# Side-chain changes in a minibinder against a DUF1801 protein

The target was a DUF1801 domain-containing protein from Chloroflexota.

Target sequence: MNESPAETDPLEAFLAGYSPDVRALALKARALVLDVMPGLLEQVDVPGKLLGYGWTATYKDTICVIMPLKAGVNLGFARGVDLPDPERLLTGTGKRARHVRLGTPADVERPALRVLLEAAAAAR

Starting binder: PSILDILKLITIKAIEITLSKSNDDEDQSKLSDFRVNAKAFFDEVTYKDIEKILKFVEKVVKKILQ

Structure prediction before any mutation:
Amino acid sequence: MNESPAETDPLEAFLAGYSPDVRALALKARALVLDVMPGLLEQVDVPGKLLGYGWTATYKDTICVIMPLKAGVNLGFARGVDLPDPERLLTGTGKRARHVRLGTPADVERPALRVLLEAAAAAR
Amino acid sequence: PSILDILKLITIKAIEITLSKSNDDEDQSKLSDFRVNAKAFFDEVTYKDIEKILKFVEKVVKKILQ
């Protein structure tokens, strides 16, 4: 026994500012990301208000991000414009980045979301 | 750090300050996408693109002055 409930891990601290429903939703999305792409490096990006996921710590290698919001969670894809999206889950108007807005746990469980993550993992 | 590295840092920080002032999910979502695009922009430019860089920085500054 070598840890205390009072010690705050950066992920827990980051999510503490969001509602319980948003925290749970972000953690569910996180579980899916890490299941599809085990070994991704996670960066808690406080200034950007997101969790970054990539194969290295450099932002060039970022695959996706999880951005908790007031009423939901964005699962962002750094090169979303290049992903096949036949079910039109991706929104956004940026040059490259796109996102899927997640409002409920069921949104995380959609098979098409997993397919997007798998496509992002394969796009190199 | 190069002059490009400094300009990138200042530009990204300006977007982050704007993000910290936002209380709207749609604004935060758009600013997050803008931040990613800014990082990609600075990856693609060199010192030979100085006019392009200055126009991009001006765009960012206008956003934070509202």

All structures and binding outcomes here were predicted, and none was measured.

## D25L, E26D, R35K

The predicted call on D25L, E26D and R35K was far worse than the starting reference. Binder Asp25 had hydrogen-bonded to the backbone of target Lys70 and Ala71, while Glu26 and Arg35 formed salt bridges with target Arg101 and Asp45. The mutant had no reliable pose. Leucine cannot supply those hydrogen bonds, and the shorter charged side chains may have fallen short of their partners.

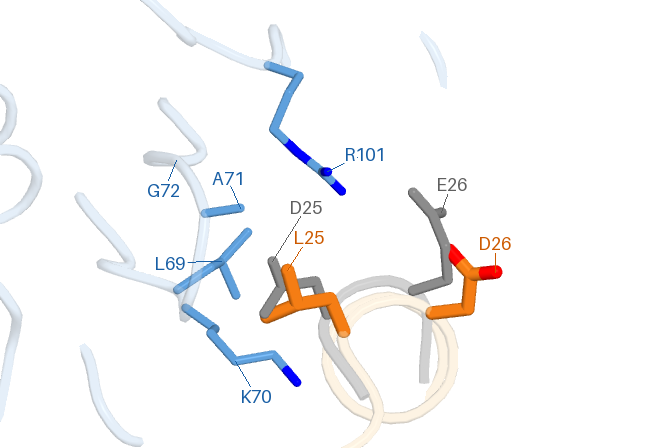
D25L and E26D laid onto the earlier pose near target Lys70, Ala71 and Arg101, with old side chains gray, new ones orange and target residues blue. Each close-up shows one of several predicted models, with close polar atoms joined by dashes; only those that persist from model to model count as bonds in the text.

## D33E, F34Y

Next came D33E with F34Y. Predicted outcome: a large affinity gain. Binder residue 33 stayed against target Ala97 but lost its hydrogen bond to His99, and neither aromatic at 34 touched the target consistently. Binder Ser32 gained a hydrogen bond to the target's Gly48 backbone. These contacts did not readily explain the gain. Both changes entered the reference.

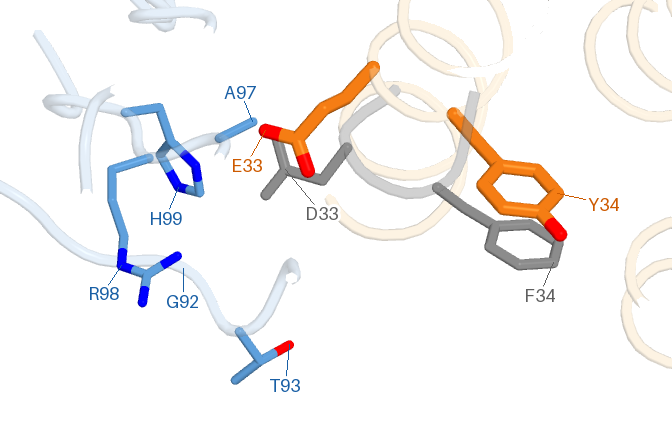
D33E and F34Y with target Ala97, Arg98 and His99.

## E33D, D43G

With E33D and D43G, predicted affinity went sharply down, and the pose was uncertain. Binder Glu33 had rested on target Ala97, and Asp43 had hydrogen-bonded to the backbone of target Tyr59 and Lys60. Glycine removed that side chain and may also have loosened helix 2.

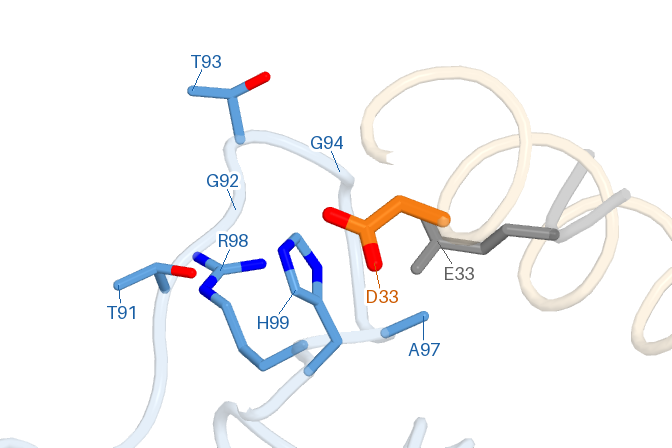
E33D with target Gly92, Ala97 and His99.

## L19W, D25M

For L19W and D25M, modelled binding worsened greatly, with no dependable placement. Binder Leu19, in helix 1, had lain against target Gly48 and Lys49, where tryptophan may have been too bulky. Methionine could not replace Asp25's hydrogen bonds to the target backbone.

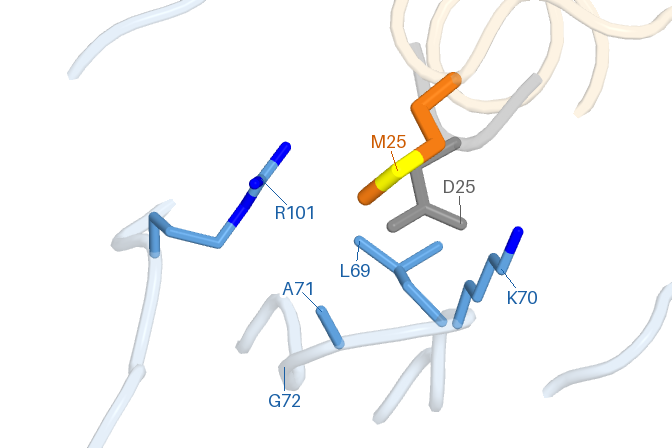
D25M with target Leu69, Lys70 and Ala71.

## Q28M, E44L

Q28M with E44L drew a predicted call of little difference. Binder Gln28 had grazed target Lys49 and Leu69, and methionine grazed only Leu69. Leu44 leaned on target Lys60 as Glu44 had, suggesting that this contact needed no charge. Neither change was kept.

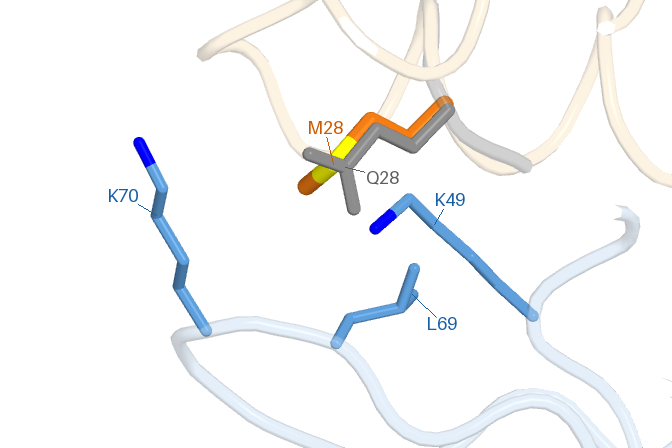
Q28M with target Lys49 and Leu69.

## S32P, E33Q, A40R

This mutant combined S32P, E33Q and A40R. Predicted outcome: a large affinity loss, without a trustworthy pose. Binder Ser32 had touched target Met67 and hydrogen-bonded to Gly48, and proline probably disrupted helix 2 there. Gln33 removed a charge beside target Ala97, while Arg40 put a positive group where alanine had met target Lys60.

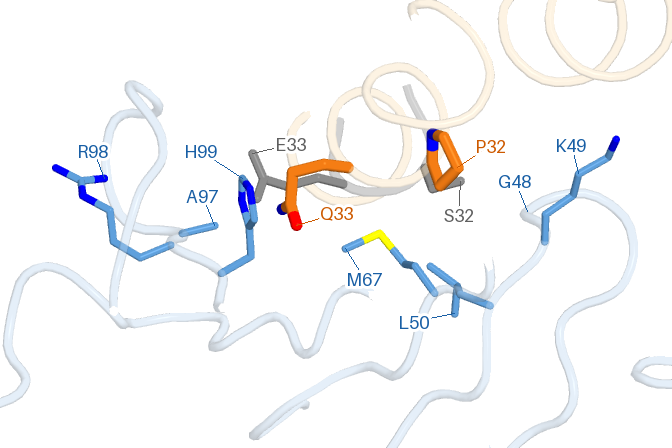
S32P and E33Q with target Gly48, Met67 and Ala97.

## S32T, K39E, D43N

S32T, K39E and D43N sent predicted affinity far down. Binder Thr32 still touched target Met67, Glu39 touched Tyr59, and Asn43 touched Lys60. However, binder positions 32 and 43 both lost their hydrogen bonds to the target backbone. Even similar side chains may have lacked the necessary geometry, though the charge reversal could also have contributed.

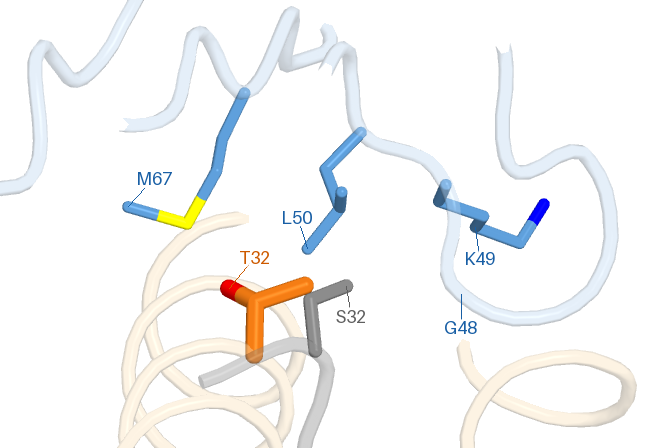
S32T with target Gly48 and Met67.

## L19H, D43E, E44N

Under L19H, D43E and E44N, computed binding weakened greatly and the binder shifted. Its His19 lost leucine's contacts with target Gly48 and Lys49, and Asn44 left target Lys60. Binder Glu43 kept the charge but only brushed Lys60, without the backbone hydrogen bonds, so side-chain length may have mattered.

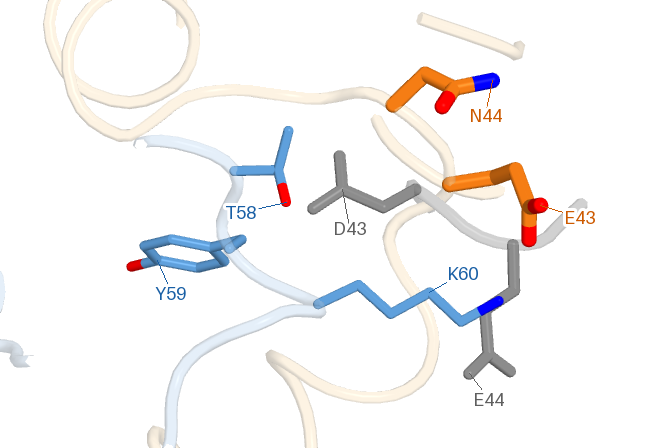
D43E and E44N with target Tyr59 and Lys60.

## E16R, A40K

The prediction for E16R with A40K was far worse. Binder Arg16 preserved the contact with target Pro47. Lys40 touched target Tyr59 and Lys60 but brought positive charge near target Arg79, while binder Asp43 and Glu44 stopped packing against Lys60. Repulsion was a plausible, unisolated cause.

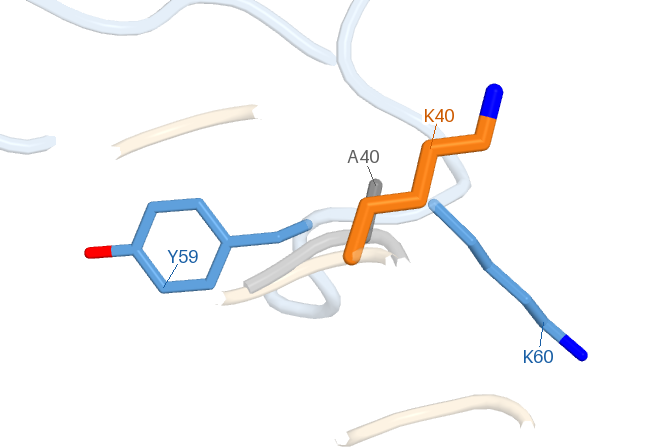
A40K with target Tyr59 and Lys60.

## E33D, E44K

E33D was paired here with E44K. Predicted outcome: much lower affinity. Binder Asp33 traded contact with target Ala97 for a hydrogen bond to His99, and Lys44 left target Lys60, just brushing Thr58. The pose moved, and binder helix 1 lost contacts with target Pro47, Gly48 and Lys49, which may have outweighed the new bond.

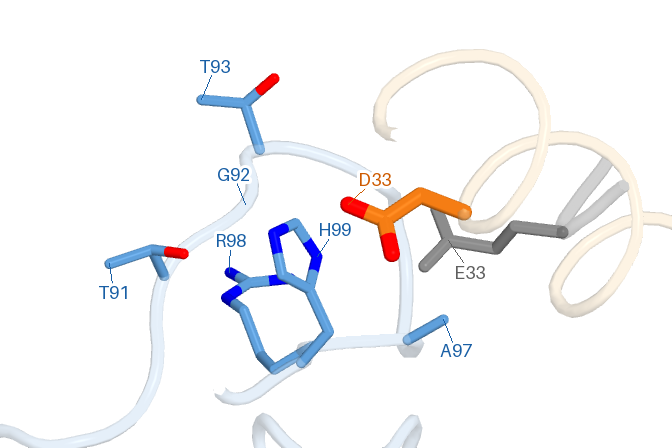
E33D with target Ala97 and His99.

## E33R, D43I, E44K

For E33R, D43I and E44K, the affinity forecast dropped steeply. Binder Arg33 only skimmed target Met67 and Ala97. Ile43 and Lys44 both touched target Lys60, but isoleucine could not make aspartate's hydrogen bonds. Removing three acids and adding two bases probably suited this lysine- and arginine-rich surface poorly.

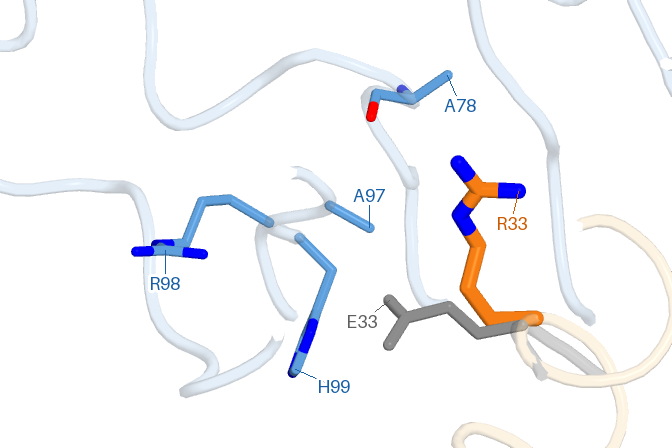
E33R with target Ala97, Arg98 and His99.

## Q28L, N37F, F41S

With Q28L, N37F and F41S, modelled binding improved greatly. Binder Leu28 settled against target Leu69, which glutamine had only grazed. Binder positions 37 and 41 had lacked consistent contacts; now Phe37 lay against target Lys95 and Arg96, and Ser41 brushed Arg79 and Arg96.

The leucine pair and an aromatic ring against long basic side chains plausibly buried more nonpolar surface, although no change was tested alone. Binder Ser29 also regained a hydrogen bond to target His99, and Arg35 gained one to Tyr59, while Ser32 lost its bond to Gly48. All three changes joined the reference.

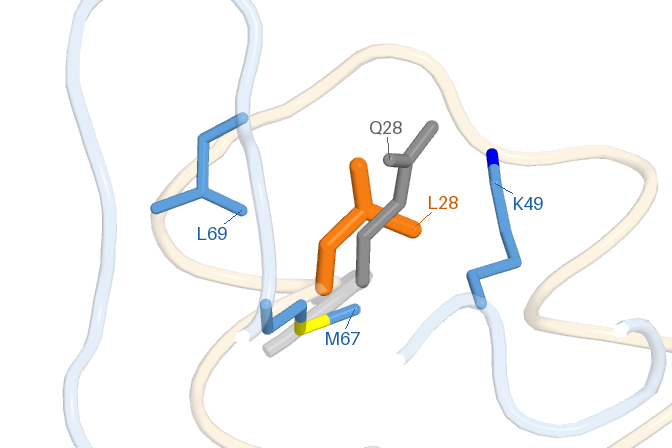
Q28L with target Lys49, Met67 and Leu69.

## E16Q, K30V

The computed call on E16Q with K30V was about even. Binder Gln16 kept the contact with target Pro47. Val30 lost lysine's hydrogen bond to target Thr93, while binder Glu33 gained contacts with target Arg98 and the His99 backbone, perhaps compensating. The reference stayed unchanged.

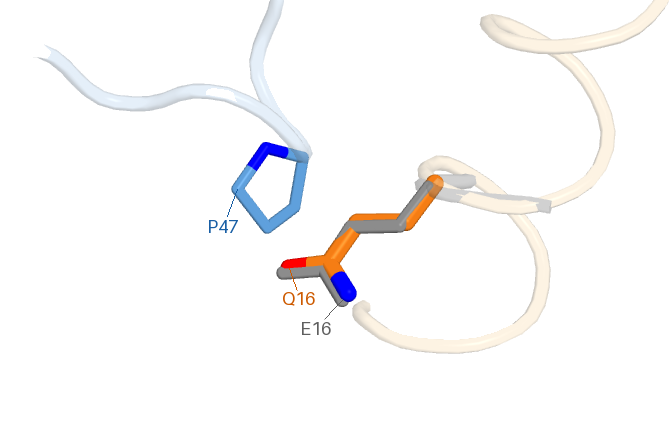
E16Q with target Pro47.

## E33A, A40Y

This mutant carried E33A and A40Y. Predicted outcome: a loss of affinity. In the reference, binder Glu33 hydrogen-bonded to target His99 and the backbone of Thr93 and Gly94; alanine merely grazed Ala97. Binder Tyr40 extended alanine's contact with target Tyr59 to Thr62, Val65 and Ala78, but binder Val36 lost Val65 and Ala97. The added packing apparently did not cover the losses.

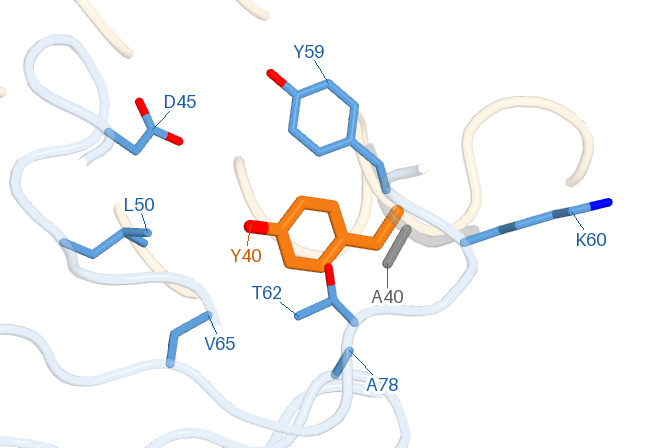
A40Y with target Tyr59, Thr62, Val65 and Ala78.

## E16L, D49P

E16L and D49P pushed predicted affinity far down and left the pose unresolved. Binder Glu16 had touched target Pro47, and Asp49, in helix 3, had formed a salt bridge with target Lys95. Proline removed that charge and may have distorted the helix, but leucine's share was unknown.

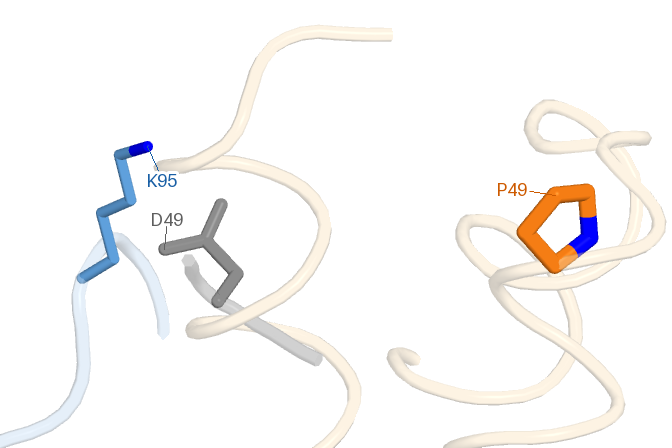
D49P laid onto the earlier pose beside target Lys95.

## E26M, S29D, E33A

For E26M, S29D and E33A, binding was predicted to worsen greatly, and no convincing pose emerged. Binder Met26 could not keep the salt bridge to target Arg101, nor Ala33 the glutamate's hydrogen bonds. Binder Ser29 had hydrogen-bonded to target Asn74 and His99, and aspartate may have been a poor substitute for its small hydroxyl.

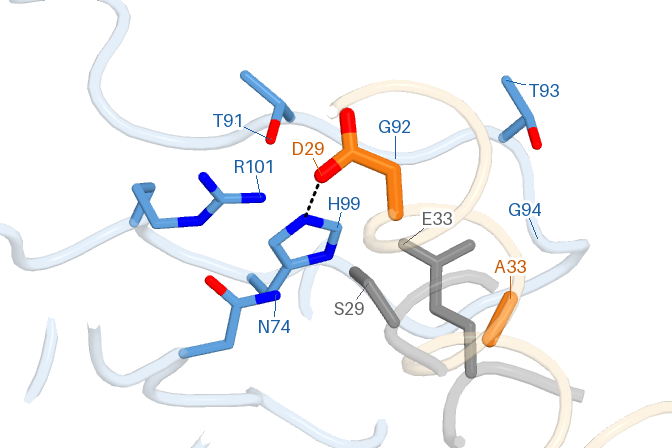
E33A and S29D with target Asn74, Thr93, Gly94 and His99.

## N23E, K30D, S41I

N23E, K30D and S41I got a far worse predicted call, with an uncertain pose. Binder Asn23 had lightly touched target Lys70, Lys30 had hydrogen-bonded to Thr93, and Ser41 had brushed Arg79 and Arg96. These modest contacts explained little, especially as the K30V mutant had tolerated losing the Thr93 bond.

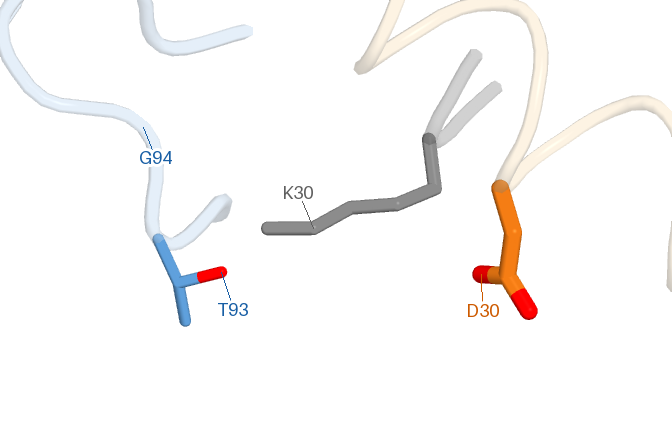
K30D with target Thr93 and Gly94.

## What the target favored

The best design carried Q28L, D33E, F34Y, N37F and F41S, and was predicted to bind far better than the start, with a confidently modelled interface.

Final binder: PSILDILKLITIKAIEITLSKSNDDEDLSKLSEYRVFAKASFDEVTYKDIEKILKFVEKVVKKILQ

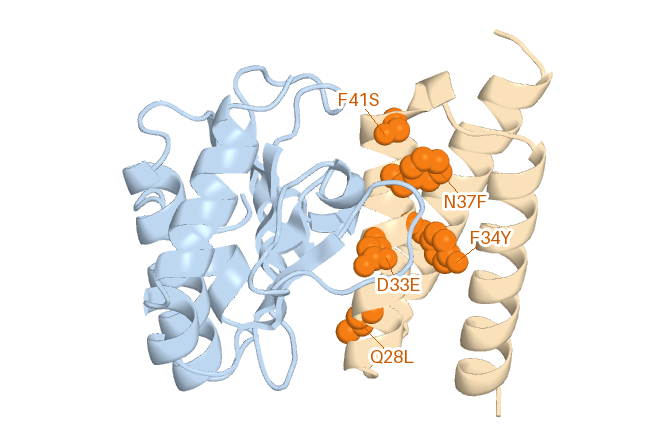
The final complex, with the target pale blue, the binder pale orange and side chains differing from the start as orange spheres.

The predictions favored an interface carried mainly by binder helix 2, with acids facing the target's basic residues: Glu26 at Arg101, Glu44 at Arg79 and Arg96, and helix 3's Asp49 at Lys95. Binder Arg35 supplied the opposite charge to target Asp45. Hydrogen bonds came from binder Asp25 to the target's Lys70–Ala71 backbone, Ser29 to Asn74 and His99, and Glu33 to His99 and the Thr93–Gly94 backbone.

For packing, the models favored nonpolar binder side chains: Leu19 at target Gly48, Leu28 at Leu69, Val36 at Val65, Ala78 and Ala97, and Phe37 at Lys95 and Arg96. Binder positions 32 and 40 stayed small, beside target Met67 and Tyr59.

The predictions argued against helix prolines, added positive charge at binder positions 33, 40 or 44, and replacing Asp25 or Glu33. Every mutant altering binder Asp43 also fared poorly, though it made no steady contact in the final model. Since changes always came in groups, these single-position preferences remain inferences.